The target was Co-chaperone DjlA N-terminal domain-containing protein, from bacteria.

Target sequence: MIKFLKNLFSKKQSDQESNKVETYKDLEDFDVIEAVAVMLLRAANIDGNKDEKEILLIKKLLNEQFNLDLNEVNLLIAASSEKEEASADLYKWSKIINDNYSKEKKNIVFSLMCEIVNADGVIDPFESNFIRRLSGLLYISDKEAGIIKKKILGTKEKS

Starting minibinder: MIHELAFFLSMVARHAGKFMRENGERDSERVNELYDYVNSDSFGEYLVRNLTAEELRELIEELIELMERNGFRDGERFRRQYRRMLRRLR

The predicted pose of the binder on its target:
Amino acid sequence: MIKFLKNLFSKKQSDQESNKVETYKDLEDFDVIEAVAVMLLRAANIDGNKDEKEILLIKKLLNEQFNLDLNEVNLLIAASSEKEEASADLYKWSKIINDNYSKEKKNIVFSLMCEIVNADGVIDPFESNFIRRLSGLLYISDKEAGIIKKKILGTKEKS
Amino acid sequence: MIHELAFFLSMVARHAGKFMRENGERDSERVNELYDYVNSDSFGEYLVRNLTAEELRELIEELIELMERNGFRDGERFRRQYRRMLRRLR
């Protein structure tokens, strides 16, 4: 197995026409992918119970956001669950996101978190506090956070 | 630990395979075999079940080195990410 992988990358590369400037521009850094995954898992675990429905939603969101296949999503969830369980401090992960993401991308991350906490259409006070804290950690203005929350949370109000 | 290493290896291998196909490896059985391995539903599961953390690190190192020697532009980017990941795993 290891020899097979090594042989696949034996020297054959063209010297000149390698695509040069067309490096993997859409490749997200592992650090950012992991930070987002840990924060999504924290959102699902606010009340101490990770619901299968929320885990499936997290998998769907990671697949769509980062173009990960099912294998990669499952590996990422396993790795990120260990880190989420080891620490309650979100600052480490929010710092990685802030250092690497534009305002637009941070708004996307915030909306993903809102989707997770709203998975069953009911937001309890712990979830509301988490969302408010998260907007602060990501430096999302109250105006933008309100717009995003209304779009995601307000559309599910049926009682 | 082992899931993070397996995830990183899968990511590097998939990007290397894509790069080989886009940059001139059009008709190689080897490229098709890598592509089939990396895209198989069991690739990640195989890595975790059959390789140790040390073996996963060796594969990652060898793939990154191969990418760097052969002029793959993202080789240094993967090396920096790998070093950061290892510092956090400690």
């Amino acid at each position: 197995m290891i020899k097979f992988l090594k042989n696949l990358f034996s020297k054959k590369q063209s010297d000149q026409e390698s695509n040069k400037v067309e490096t993997y521009k859409d490749l997200e850094d592992f650090d950012v992918i992991e930070a987002v995954a840990v924060m999504l898992l924290r959102a699902a675990n606010i009340d101490g119970n990770k619901d299968e429905k929320e885990i499936l939603l997290i998998k769907k969101l990671l697949n769509e956001q980062f173009n990960l296949d099912l294998n990669e999503v499952n590996l990422l969830i396993a790795a990120s669950s260990e880190k989420e369980e080891a620490s309650a401090d979100l600052y480490k992960w929010s710092k990685i996101i802030n250092d690497n993401y534009s305002k637009e991308k941070k708004n996307i991350v915030f909306s993903l978190m809102c989707e997770i906490v709203n998975a069953d259409g009911v937001i309890d006070p712990f979830e509301s506090n988490f969302i408010r804290r998260l907007s602060g950690l990501l430096y999302i203005s109250d105006k933008e956070a309100g717009i995003i929350k209304k779009k995601i949370l307000g559309t599910k109000e049926k009682s | 630990m082992i899931h993070e290493l397996a995830f990183f290896l899968s990511m590097v291998a998939r990007h290397a395979g894509k790069f080989m196909r886009e940059n001139g490896e059009r008709d190689s059985e080897r490229v098709n075999e890598l592509y089939d391995y990396v895209n198989s539903d069991s690739f990640g599961e195989y890595l975790v079940r059959n390789l140790t953390a040390e073996e996963l690190r060796e594969l990652i190192e060898e793939l990154i080195e191969l990418m760097e020697r052969n002029g793959f532009r993202d080789g240094e980017r993967f090396r920096r990410q790998y070093r950061r990941m290892l510092r956090r795993l400690r």

All structures and outcomes described here were computed, not measured.

## Mutant 1

Changing binder lysine 18 to threonine and aspartate 41 to glutamate gave a predicted binder equivalent to the running best, then the starting design. Thr18, in helix 1, lost the lysine's contact with target Tyr24, while the longer Glu41 reached from a loop to target Leu70. These may have cancelled out, and neither was kept.

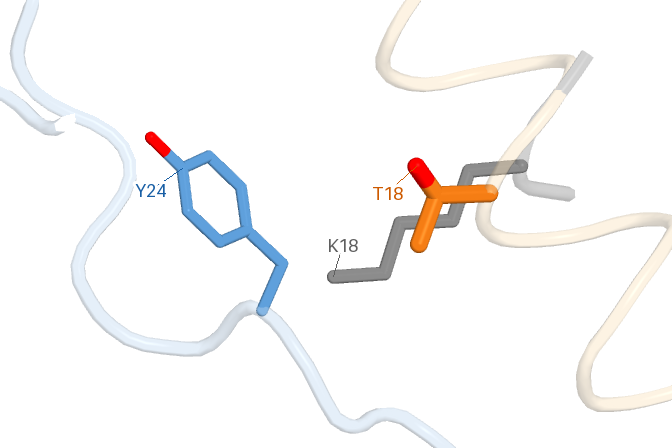
Lysine 18 to threonine beside target Tyr24, with the old side chain gray, the new one orange and the target blue. Each close-up shows one of several predicted models, with close polar atoms joined by dashes; the text follows the consensus of the predictions, so the two can differ.

## Mutant 2

For leucine 59 to valine plus leucine 63 to lysine, the predicted outcome against the running best was a wash. These helix 4 leucines had touched target Ile2, Leu5 and Phe9. The binder shifted and neither new residue held a contact, so the contacts did not explain the tie. Both leucines stayed.

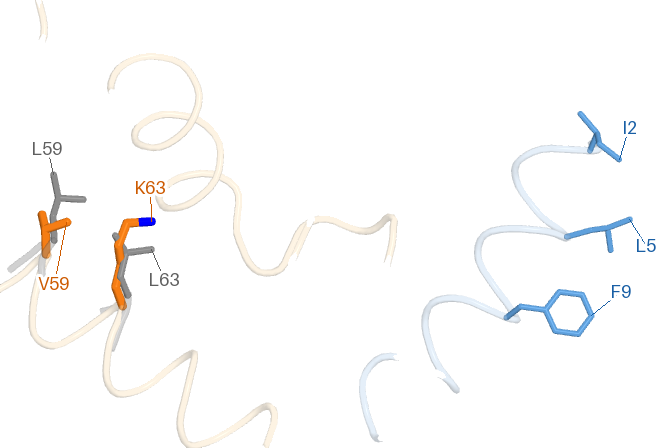
Leucine 59 to valine and leucine 63 to lysine, with target Ile2, Leu5 and Phe9.

## Mutant 3

With histidine 3 to tyrosine and asparagine 70 to lysine, the mutant was predicted to bind more strongly than the running best. Tyr3, in helix 1, lay against target Ala78 and Ala79 as histidine had, and position 70, in helix 4, still only grazed the target. A larger ring may have covered the alanines better, but the binder also moved, and neither replacement could be credited alone. Both were carried forward.

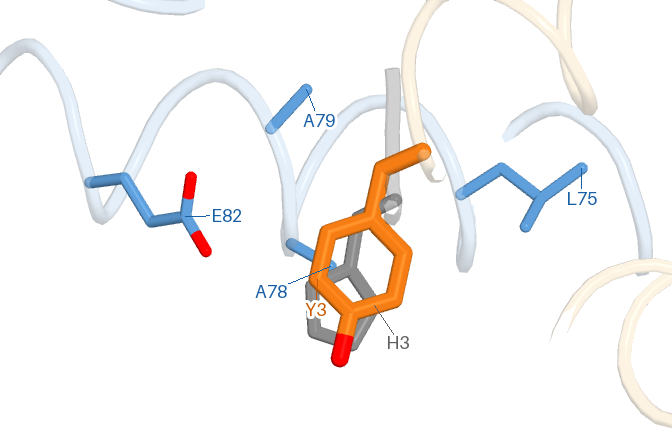
Histidine 3 to tyrosine, with target Leu75, Ala78, Ala79 and Glu82.

## Mutant 4

The glutamine 81 to methionine mutant, set against the running best, was a stronger predicted binder. This helix 5 position lost its hydrogen bond to target Asp29 but still rested against it, while binder Phe7 picked up target Ile33. Nonpolar packing here apparently mattered more than the hydrogen bond. Met81 was kept.

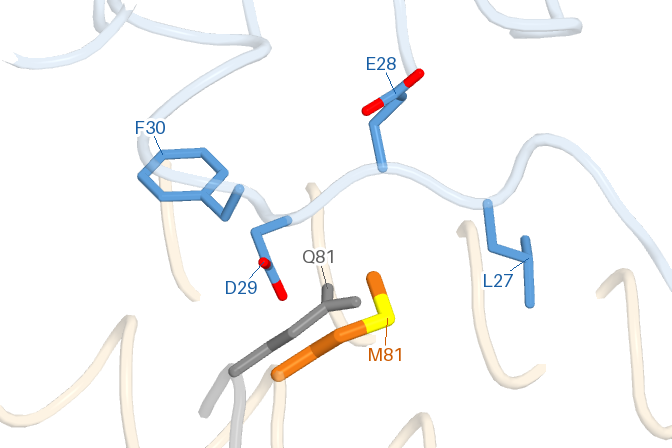
Glutamine 81 to methionine, with target Leu27, Glu28, Asp29 and Phe30.

## Mutant 5

For glutamate 4 to tryptophan plus methionine 20 to leucine, both in helix 1, the computed outcome against the running best was a loss. Trp4 added packing against target Glu34 and Leu76 but gave up the salt bridge to target Lys83, which may have been worth more. Position 20 had no steady contact either way. Both replacements were dropped.

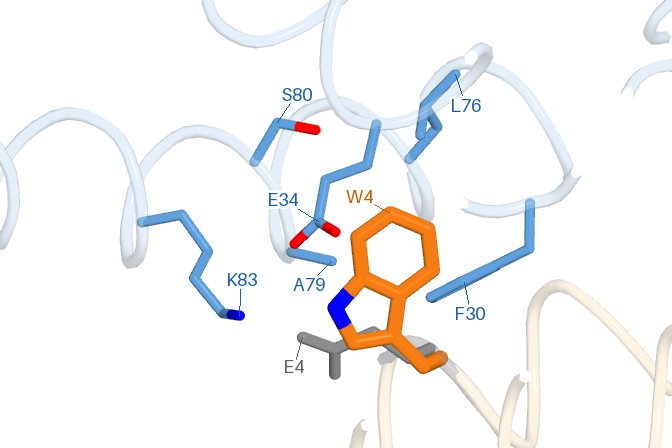
Glutamate 4 to tryptophan, with target Phe30, Glu34, Leu76, Ala79 and Lys83.

## Mutant 6

With glutamate 4 to valine, methionine 20 to asparagine and leucine 89 to phenylalanine, predicted binding was far weaker than for the running best. Val4 retained only target Phe30, while Asn20 and Phe89 scarcely reached the target. The salt bridge to target Lys83 was again missing, though both mutants lacking it had also changed Met20. Nothing was retained.

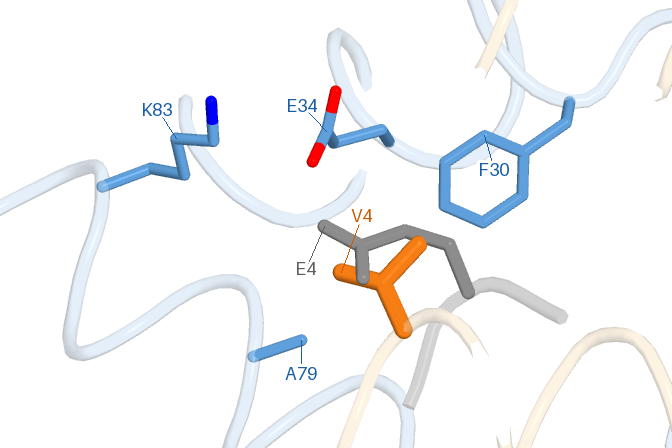
Glutamate 4 to valine, with target Phe30, Glu34, Ala79 and Lys83.

## Mutant 7

Combining serine 28 to aspartate, leucine 34 to phenylalanine and glutamate 62 to leucine gave a stronger predicted binder than the running best. In helix 2, Leu34 had touched target Leu8 and Phe9, whereas Phe34 met target Phe4, Leu5 and Leu8. In helix 4, Glu62 had only brushed target Lys6, whereas Leu62 lay against target Ile2, Leu5 and Lys6. Asp28, in a loop, held no contact. Fuller burial of the target's greasy N-terminal helix probably helped, and all three replacements went forward.

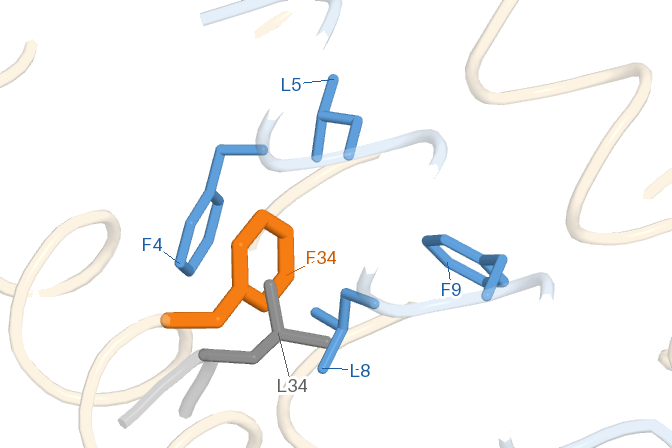
Leucine 34 to phenylalanine, with target Phe4, Leu5, Leu8 and Phe9.

## Mutant 8

For histidine 15 to arginine, lysine 70 to serine and aspartate 74 to tyrosine, the predicted outcome against the running best was a large loss. The binder shifted, and Arg15, in helix 1, added salt bridges to target Asp26 and Glu72. However, Ser70 lost the contact Lys70 had by then made with target Phe9, and Tyr74 lost target Thr23 and Tyr24. The mutant was discarded.

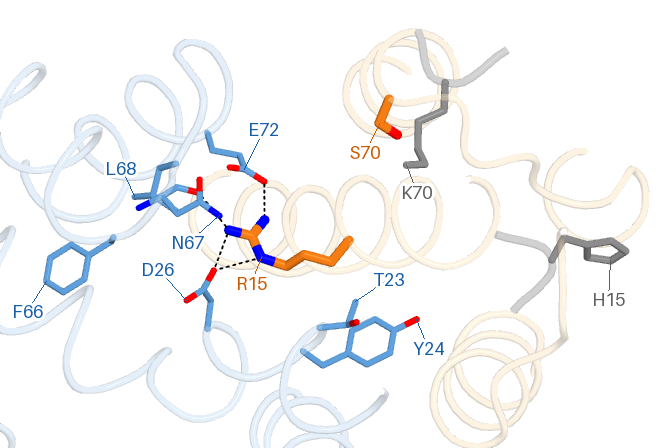
Histidine 15 to arginine and lysine 70 to serine near target Tyr24, Asp26 and Glu72, with the old binder laid onto the new pose.

## Mutant 9

With histidine 15 to arginine and lysine 18 to threonine, the mutant was expected to bind far less strongly than the running best. Both original residues had leaned on target Tyr24, and His15 also on target Leu27. No reliable pose emerged, so new contacts could not be read. Thr18 had been tolerated in mutant 1, which cast suspicion on Arg15. Neither was adopted.

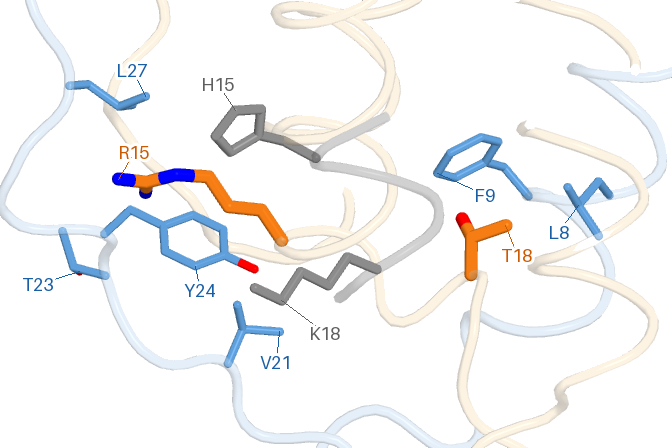
Histidine 15 to arginine and lysine 18 to threonine near target Tyr24 and Leu27, laid onto the earlier design's pose.

## Mutant 10

The aspartate 74 to tyrosine mutant, set against the running best, was a far weaker predicted binder. Asp74, in helix 5, had nestled against target Thr23 and Tyr24 and hydrogen-bonded to the latter's backbone. Tyr74 held neither, and the binder shifted. The small carboxylate seemed to anchor this target loop in a way the bulky ring could not, so Asp74 stayed.

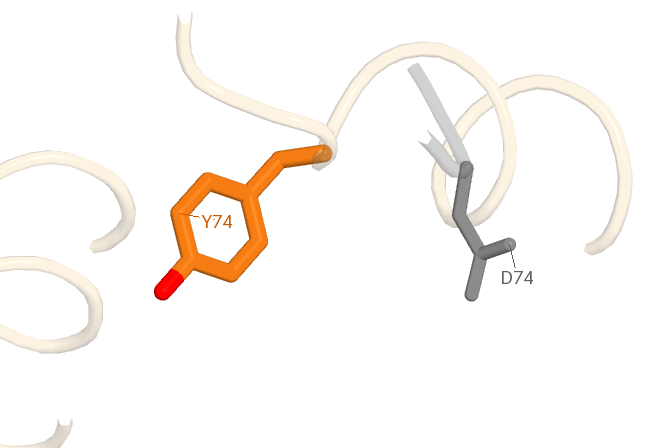
Aspartate 74 to tyrosine, with the old binder laid onto the new pose and no target residue close enough to draw.

## Mutant 11

For leucine 59 to isoleucine plus aspartate 74 to tyrosine, the computed outcome against the running best was a large loss. Leu59 had touched target Met1 and Ile2, but this mutant could not be placed with confidence. Tyr74 alone had already been costly, so little could be learned about Ile59. Both were dropped.

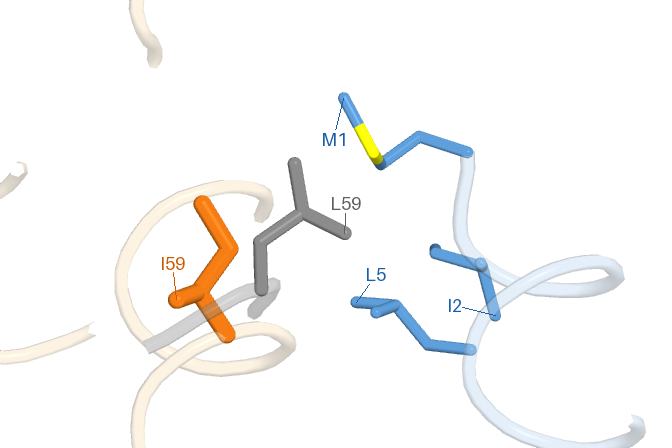
Leucine 59 to isoleucine near target Met1, Ile2 and Leu5, laid onto the earlier design's pose.

## Mutant 12

With leucine 51 to tyrosine, predicted binding was far weaker than for the running best. This loop leucine had no steady target contact, and the mutant had no dependable pose, so contacts offered no explanation. The ring may have disturbed the binder's own packing. Leu51 stayed.

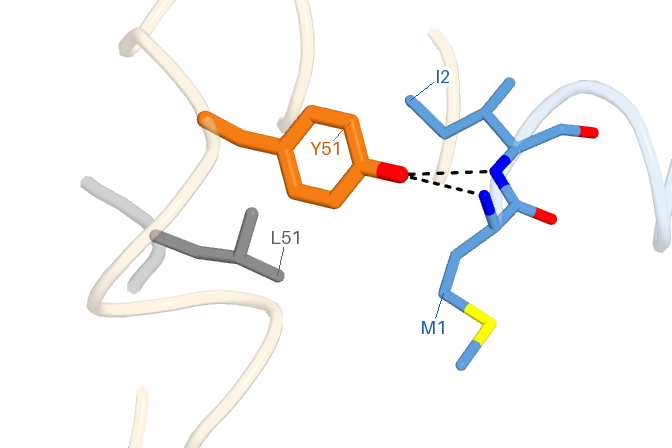
Leucine 51 to tyrosine, with target Met1 and Ile2.

## Mutant 13

Combining tyrosine 37 to leucine, lysine 70 to serine and aspartate 74 to glycine gave a far weaker predicted binder than the running best. The original residues had touched target Met1, Phe9 and the Thr23–Tyr24 loop, respectively, and the new pose was uncertain. Losing Asp74 again was a plausible cause, though not isolated here. None was kept.

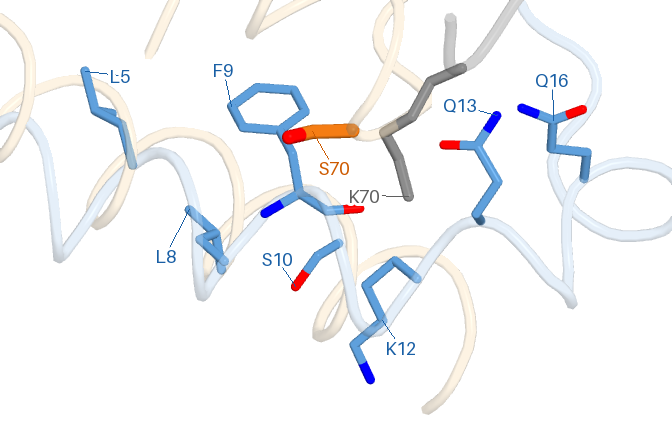
Lysine 70 to serine near target Leu8, Phe9 and Gln13, laid onto the earlier design's pose.

## Mutant 14

For methionine 67 to isoleucine, glycine 71 to proline and methionine 85 to histidine, the predicted outcome against the running best was a large loss. Ile67 lost target Phe9, while His85 kept target Phe30 and added a hydrogen bond to target Asp31. Pro71 only grazed the target but may have strained its loop, and the binder shifted. All three were dropped.

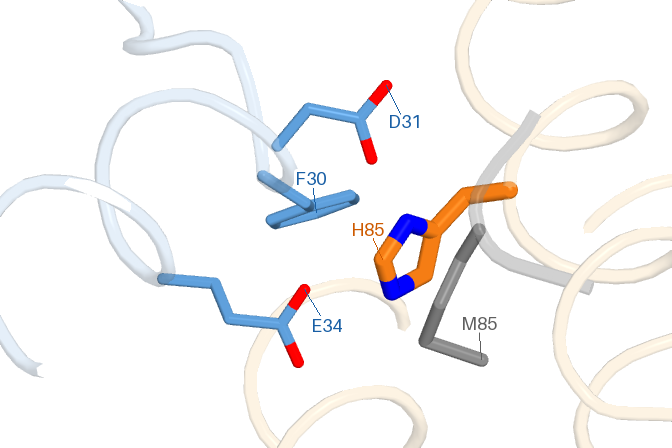
Methionine 85 to histidine, with target Phe30, Asp31 and Glu34.

## Mutant 15

With histidine 15 to arginine alone, the mutant was predicted to bind far less strongly than the running best. Arg15 kept target Tyr24 and Leu27 and added salt bridges to target Asp26 and Glu72, but in a different pose. All three Arg15 mutants fared poorly, suggesting that the compact ring suited this site better than a long, charged chain. His15 stayed.

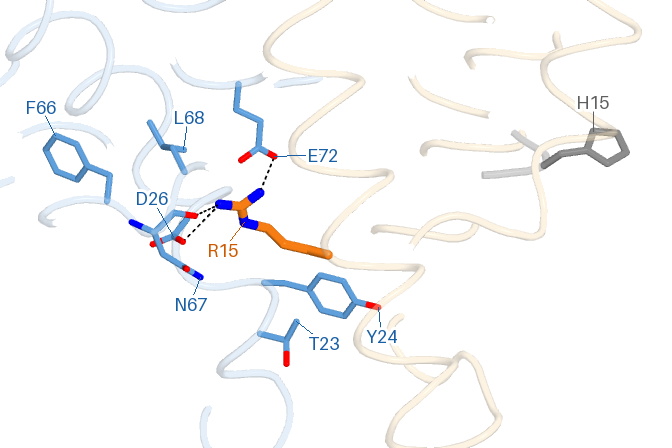
Histidine 15 to arginine near target Tyr24, Asp26 and Glu72, with the old binder laid onto the new pose.

## The overall best

Mutant 7 was the overall best, with far stronger predicted binding than the start. It carried Tyr3, Asp28, Phe34, Leu62, Lys70 and Met81.

Final sequence: MIYELAFFLSMVARHAGKFMRENGERDDERVNEFYDYVNSDSFGEYLVRNLTAEELRELIELLIELMERKGFRDGERFRRMYRRMLRRLR

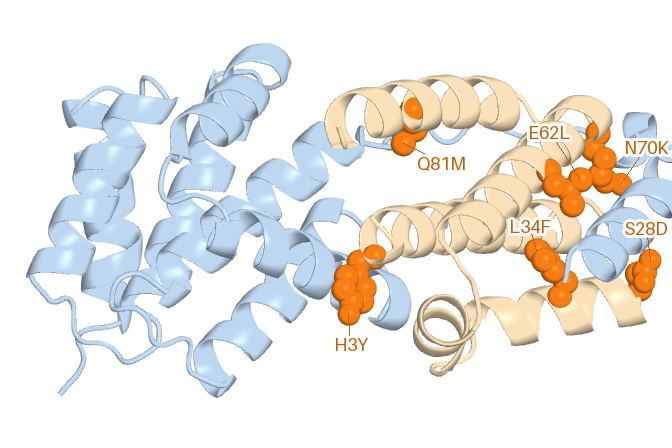
The final complex, with the target pale blue, the binder pale orange and side chains that differ from the start as orange spheres.

The predictions favored large nonpolar side chains around the target's N-terminal helix, from Ile2 to Phe9, supplied by binder Phe34, Leu62, Leu66 and Met67. On the helical surface around target Phe30, Leu75 and Ala79, they favored binder Tyr3, Phe7 and Met85, with methionine at 81 beside target Asp29.

At the target's Thr23–Leu27 loop, the predictions favored a compact histidine at binder position 15 and a hydrogen-bonding aspartate at 74. Binder Glu4, paired with target Lys83, also looked worth keeping. Binder Arg14, Arg84 and Arg88 met acidic target residues, though they were never varied.

The predictions argued against arginine at binder position 15 and tyrosine at 51 or 74. Extra salt bridges or hydrogen bonds did not rescue mutants that disturbed the existing fit.